Interviewer: A leucine on an exposed strand sits at the heart of this site, touched by several binder side chains. The target is the thiol:disulfide interchange protein DsbD N-terminal domain-containing protein from Oceanospirillum.

Its sequence is: MTNVIRFTLTAALTFFSLQAWSGFFDSSPSGVSASKSRFMPVEEAFRLDADLTGERVNLTWEIEPGHYLYRSRFSVRILEPENTVIGELLTPDGIQTMDEFRGEVEIYRNRVDIAVPLKLSEAELHQGVVLEVQFQGCADAGLCYPPHRQLLSLVP

The starting 67-residue minibinder is: NLAFSPFESLEEYLEGKKKYLELKKQGISYEEIIEIMAKEYEKEKGIELDEEEIKMYEKHFRVAFPQ

How do they meet?

Designer: Every structure and binding effect here is computed, not measured. That leucine is target L151, which joins L79 and V130 in a hydrophobic patch under binder F7, L10 and Y13. Binder K17 pairs with target E80 and E82, while binder H60 hydrogen-bonds to target S153. Each variant is compared with its parent, the best design so far.

Interviewer: Is L2P with S5K and P6I an improvement or a regression?

Designer: A predicted improvement, and the new parent. In a shifted pose, binder loop position 2 leaves target L152 and S153 to graze D49 and A50. Binder K5 gains a salt bridge to target E43, and I6 brushes target S153. The charge pair may help, but no substitution is isolated.

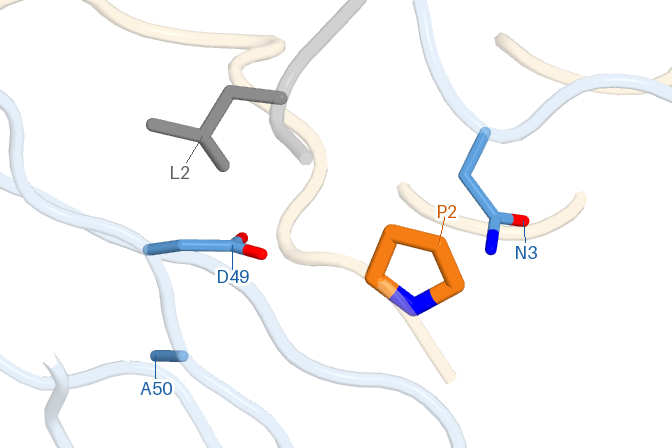
L2P near target D49 and A50, with the old side chain gray, the new one orange and target residues blue. Here and below, any dashes link polar atoms that lie close in one sampled model; the discussion ignores those that don't recur across predictions.

Interviewer: Would dropping the A3L, F7G and L10I variant mean missing a better binder?

Designer: No, drop it; predicted binding declines. No reliable pose emerges. Binder A3 and L10 make only light contacts in the parent, while F7 rests on target L151, so losing that ring may contribute.

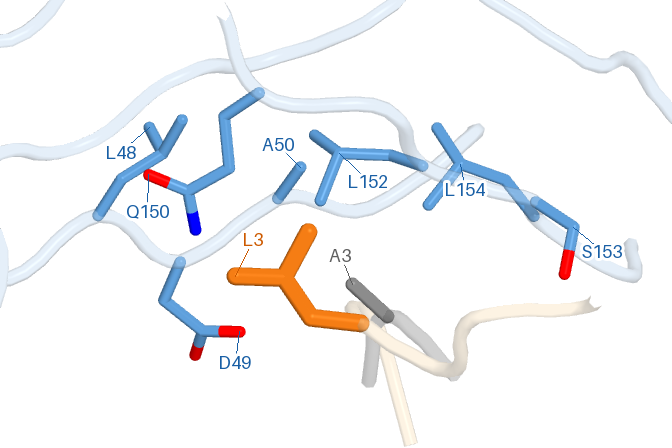
A3L on the parent's pose, near target D49, A50 and L152.

Interviewer: Is A3R worse at binding than the parent?

Designer: No, it's predicted to be better, and it carries forward. Alanine skims target D49, A50 and L152 through L154, whereas arginine finds no lasting partner as the pose moves. Attraction to acidic D49 is conceivable, but the contacts don't establish it.

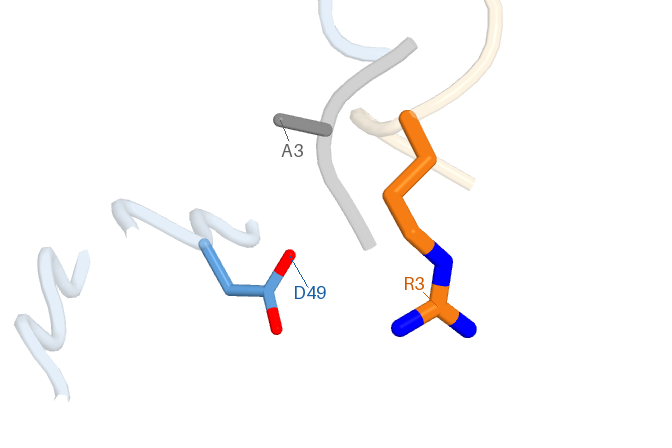
A3R near target D49.

Interviewer: Is R3N with F7L and E8V going to bind worse?

Designer: Yes, far worse in the prediction, with no dependable pose. Of these loop residues, only F7 touches the target in the parent, lightly at L151. Two charges also disappear, so the cause is unresolved.

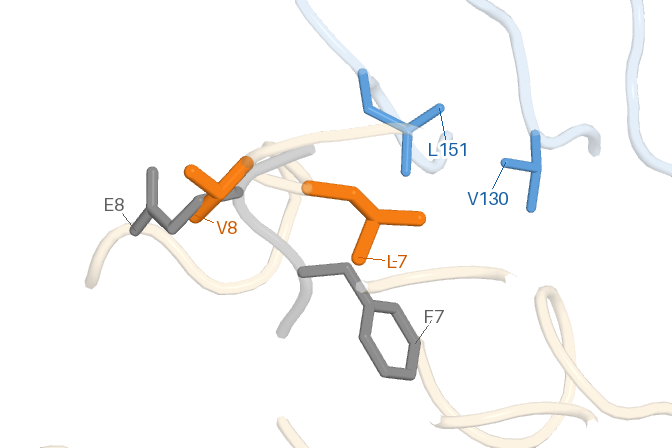
F7L and E8V on the parent's pose, with target V130 and L151.

Interviewer: What's the verdict on F7Y?

Designer: Unfavourable, with weaker predicted binding. Either ring just grazes target L151. The added hydroxyl may suit this greasy patch poorly, though the contacts show no difference.

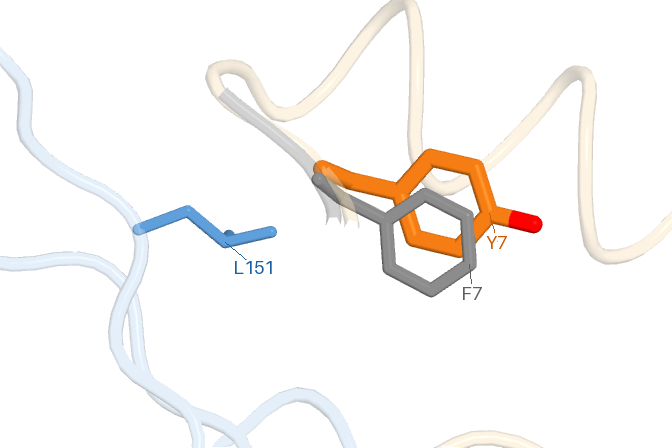
F7Y beside target L151.

Interviewer: Suppose F7Y, Y13V and A64I were present. Would this be a poorer binder?

Designer: Yes, a far poorer one is predicted, and its placement is uncertain. On helix 1, Y13 covers target L79, V130 and L151, which valine probably cannot span. A64I adds bulk near target E80 and V130. Any of the three could contribute.

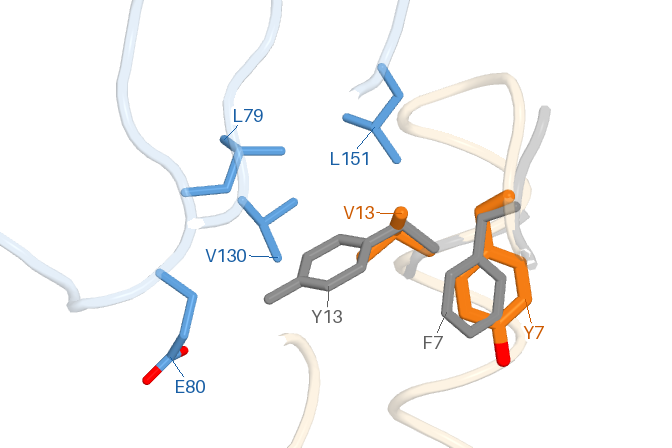
Y13V and F7Y on the parent's pose, with target L79, V130 and L151.

Interviewer: Is Y41R with K55E an improvement or a regression?

Designer: A computed improvement, so both stay. These positions, on helices 2 and 3, have no steady target contact before or after. The pose shifts, but contacts don't explain the gain.

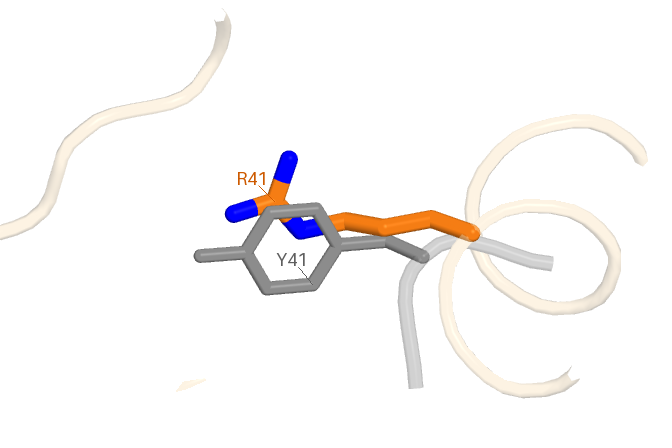
Y41R, with no target residue close enough to draw.

Interviewer: Would dropping F7L with K45R mean missing a better binder?

Designer: No, modelled binding declines. Binder L7 settles against target V130 and L151, which F7 hardly engages, and Y13 gains a hydrogen bond to target E80. Position 45 stays out of contact. However, the shifted binder loses its salt bridges from K5 to target E43 and K17 to target E82, perhaps outweighing those gains.

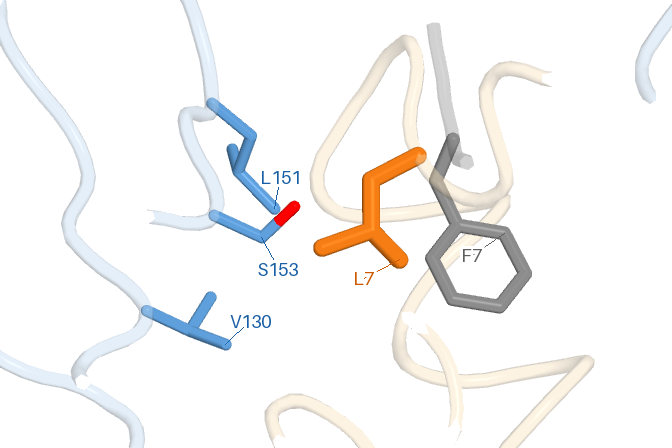
F7L near target V130, L151 and S153.

Interviewer: Is K19F worse than the parent?

Designer: Yes, it's predicted to be worse. Neither side chain at this helix 1 position holds the target. The effect may be indirect, since the pose moves and binder H60 and V63 lose target V155.

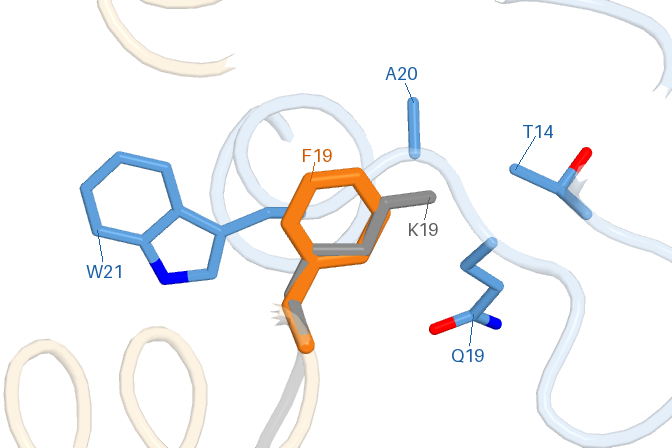
K19F with target T14, Q19, A20 and W21.

Interviewer: Is A38R going to bind worse?

Designer: No, about equally by prediction, so the parent stays. This helix 2 position remains off the interface. In the altered pose, binder F7 gains target V130 while K5 loses target E43, possibly an even trade.

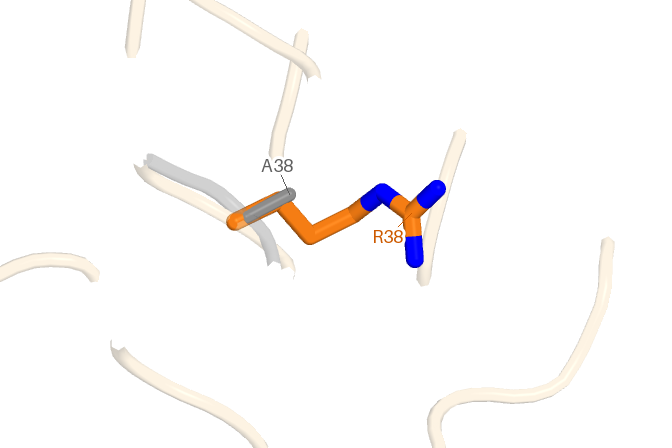
A38R, with no target residue close enough to draw.

Interviewer: What's the verdict on E44K?

Designer: Neutral. Predicted binding is about the same, and it isn't kept. Neither charge at this helix 2 position engages the target. The pose shifts and binder R3 hydrogen-bonds to the backbone of target A50, without evident benefit.

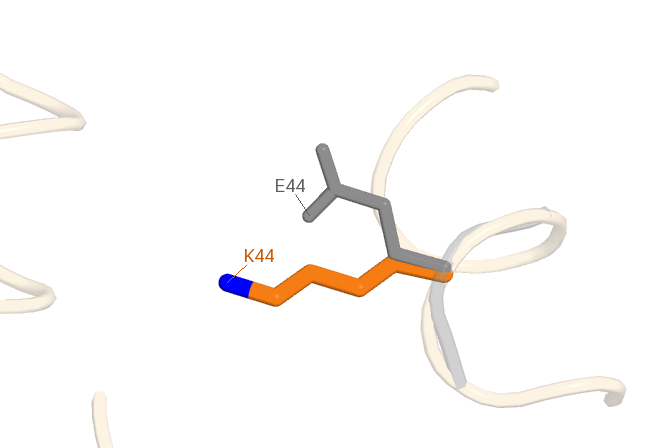
E44K, with no target residue close enough to draw.

Interviewer: Suppose F7L, Y20Q and K45R were present. Would binding be poorer?

Designer: No, it's predicted to be better, and this becomes the parent. Binder L7 sits more firmly on target L151 than F7 does, and Y13 both leans on and hydrogen-bonds to target E80. Binder K17 loses target E82, and V63 loses target V155. F7L with K45R fares worse on the same parent, so Y20Q makes the difference in this combination. It lies on helix 1 without steady target contact, suggesting an indirect effect.

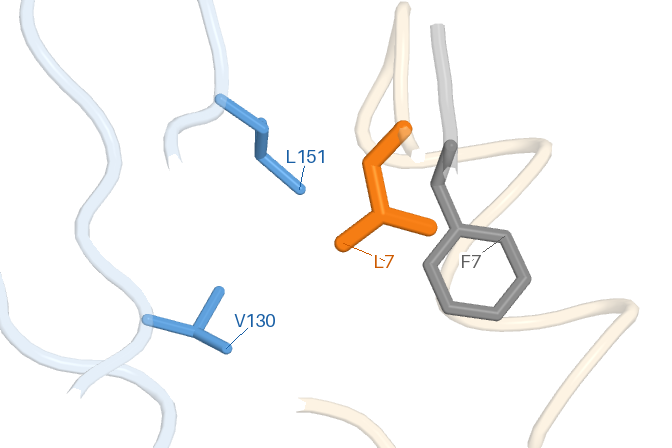
F7L beside target V130 and L151.

Interviewer: Is K5Q an improvement or a regression?

Designer: An expected improvement, and it carries forward. Lysine by now only brushes target Q150, while glutamine lightly touches target L151, L152 and S153. With no salt bridge to preserve, a neutral side chain may suit this strand better.

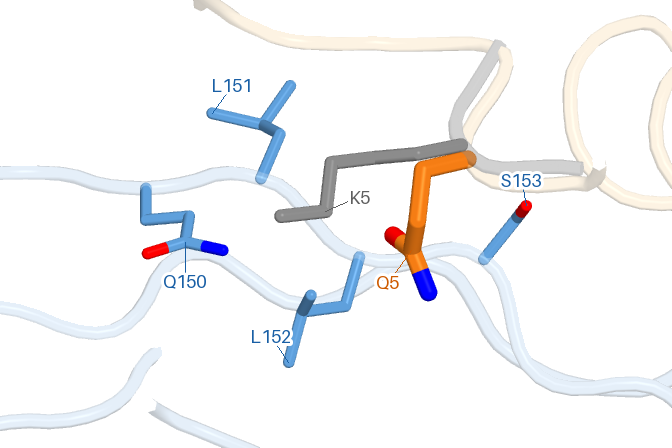
K5Q along target Q150 through S153.

Interviewer: Would dropping L7Q with K59R and P66L mean missing a better binder?

Designer: No, predicted binding falls sharply, leaving no trustworthy pose. In the parent, L7, K59 and P66 rest on target L151, V155 and E80 respectively. All change together, so the blame can't be assigned.

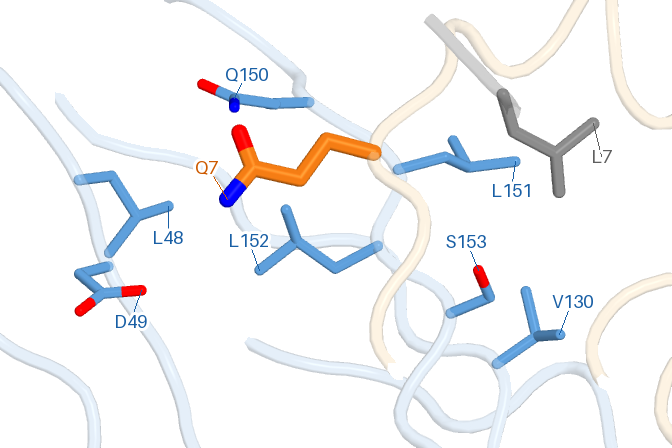
L7Q on the parent's pose, near target V130, L151 and S153.

Interviewer: Is P66I alone worse than the parent?

Designer: Yes, far worse in the model, with no clear placement. Proline lies against target E80 and restricts the backbone of the binder's end loop. Isoleucine probably cannot preserve that shape.

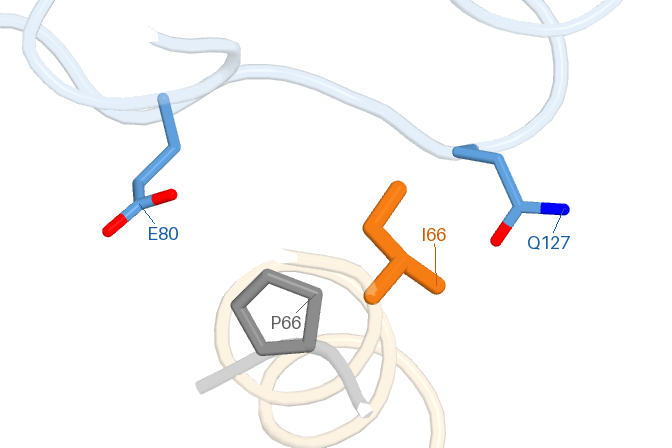
P66I with target E80 and Q127.

Interviewer: Is L7H with L10E going to bind worse?

Designer: Yes, much worse by prediction. Binder H7 keeps contact with target L151. L10's light touches give way to E10 lying on target L79 and pairing with R77, but close to the target's negative E132. Binder Y13 trades packing on target E80 for V130. Repulsion and added polarity on a hydrophobic patch plausibly outweigh the salt bridge.

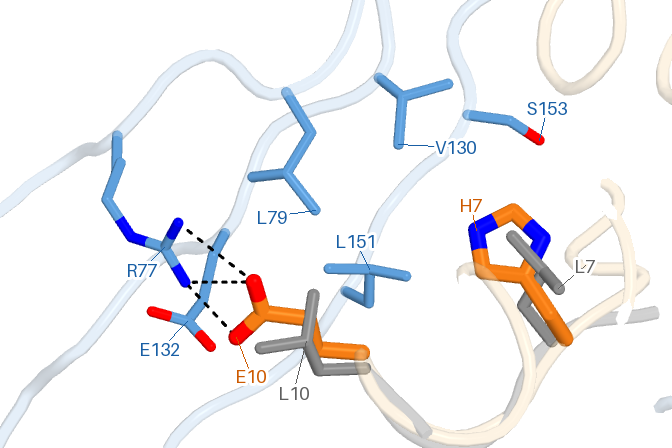
L10E and L7H with target R77, L79, E132 and L151.

Interviewer: What's the verdict on Q5W with V63Y?

Designer: Strongly unfavourable, with much weaker predicted binding and no settled pose. In the parent, V63 on helix 3 fits against target G128 and V129, and Q5 skims the target's L151 strand. Large rings may crowd either spot.

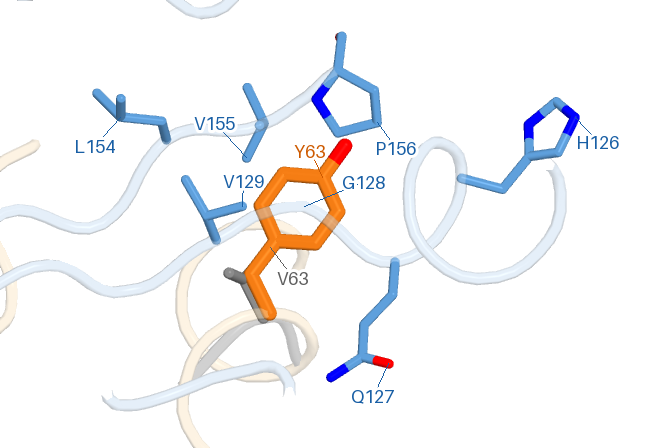
V63Y on the parent's pose, near target G128, V129 and V155.

Interviewer: Suppose A64I alone were present. Would this be a poorer binder?

Designer: Yes, a far poorer one is predicted. Alanine on helix 3 scarcely reaches target E80 and V130, whereas isoleucine presses on V130 and S153. Binder L10 gains packing on target L151, but Y13 loses its packing on target E80. The extra bulk may disturb the fit despite adding contact.

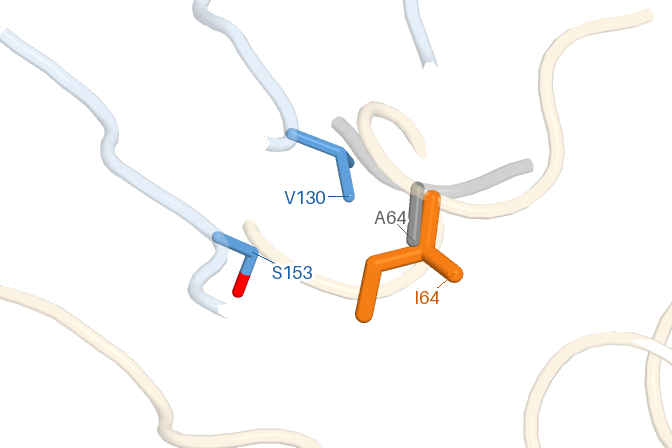
A64I beside target V130 and S153.

Interviewer: Is Q5H with L7W and K59T an improvement or a regression?

Designer: A large predicted regression. Binder H5 leaves the strand to graze target E43, W7 lies on target S153 instead of L151, and T59 retains target V155. Binder Y13 again loses packing on target E80. Tryptophan may be too large, but its effect isn't isolated.

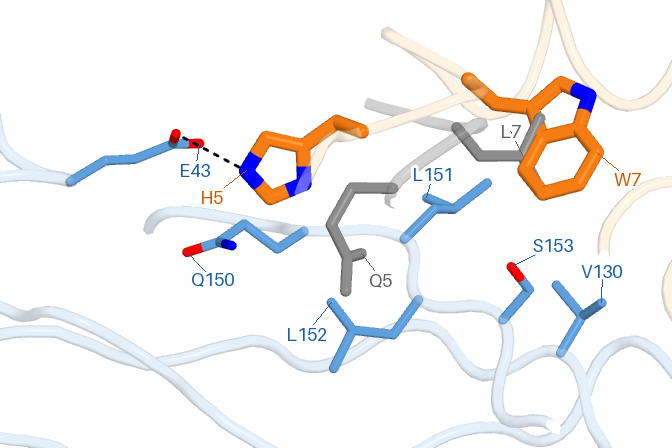
Q5H and L7W with target E43, L151 and S153.

Interviewer: Which design comes out best?

Designer: The K5Q variant, predicted to bind far better than the start, with a confidently modelled interface. Relative to the start it carries L2P, A3R, S5Q, P6I, F7L, Y20Q, Y41R, K45R and K55E.

Its sequence is: NPRFQILESLEEYLEGKKKQLELKKQGISYEEIIEIMAKEREKERGIELDEEEIEMYEKHFRVAFPQ

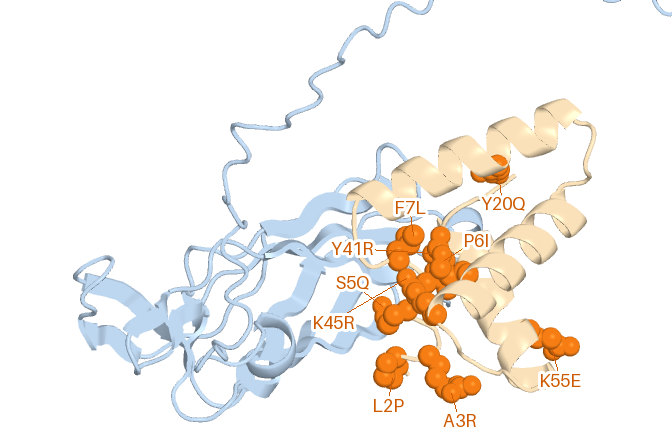
The final complex, with the target pale blue, the binder pale orange and side chains that differ from the start as orange spheres.

Interviewer: So what does this target want from a binder?

Designer: The predictions favor covering target L151 and L79 with binder Y13, supported on L151 by leucine at position 7, a choice that pays only in the combination including Y20Q. Target E80 takes a hydrogen bond from binder Y13, a salt bridge from K17 and packing from P66. On helix 3, H60 hydrogen-bonds to target S153, K59 and H60 rest on target V155, and compact V63 meets target G128 and V129. Several of these roles are inferred from structure alone.

Single substitutions favor neutral glutamine over lysine at binder position 5, arginine over alanine at 3, small alanine at 64 and proline at 66. The predictions argue against bulk at 64 and, less certainly because substitutions come together, against a polar or oversized residue at 7, an acid at 10, a smaller residue at 13 or a large ring at 63.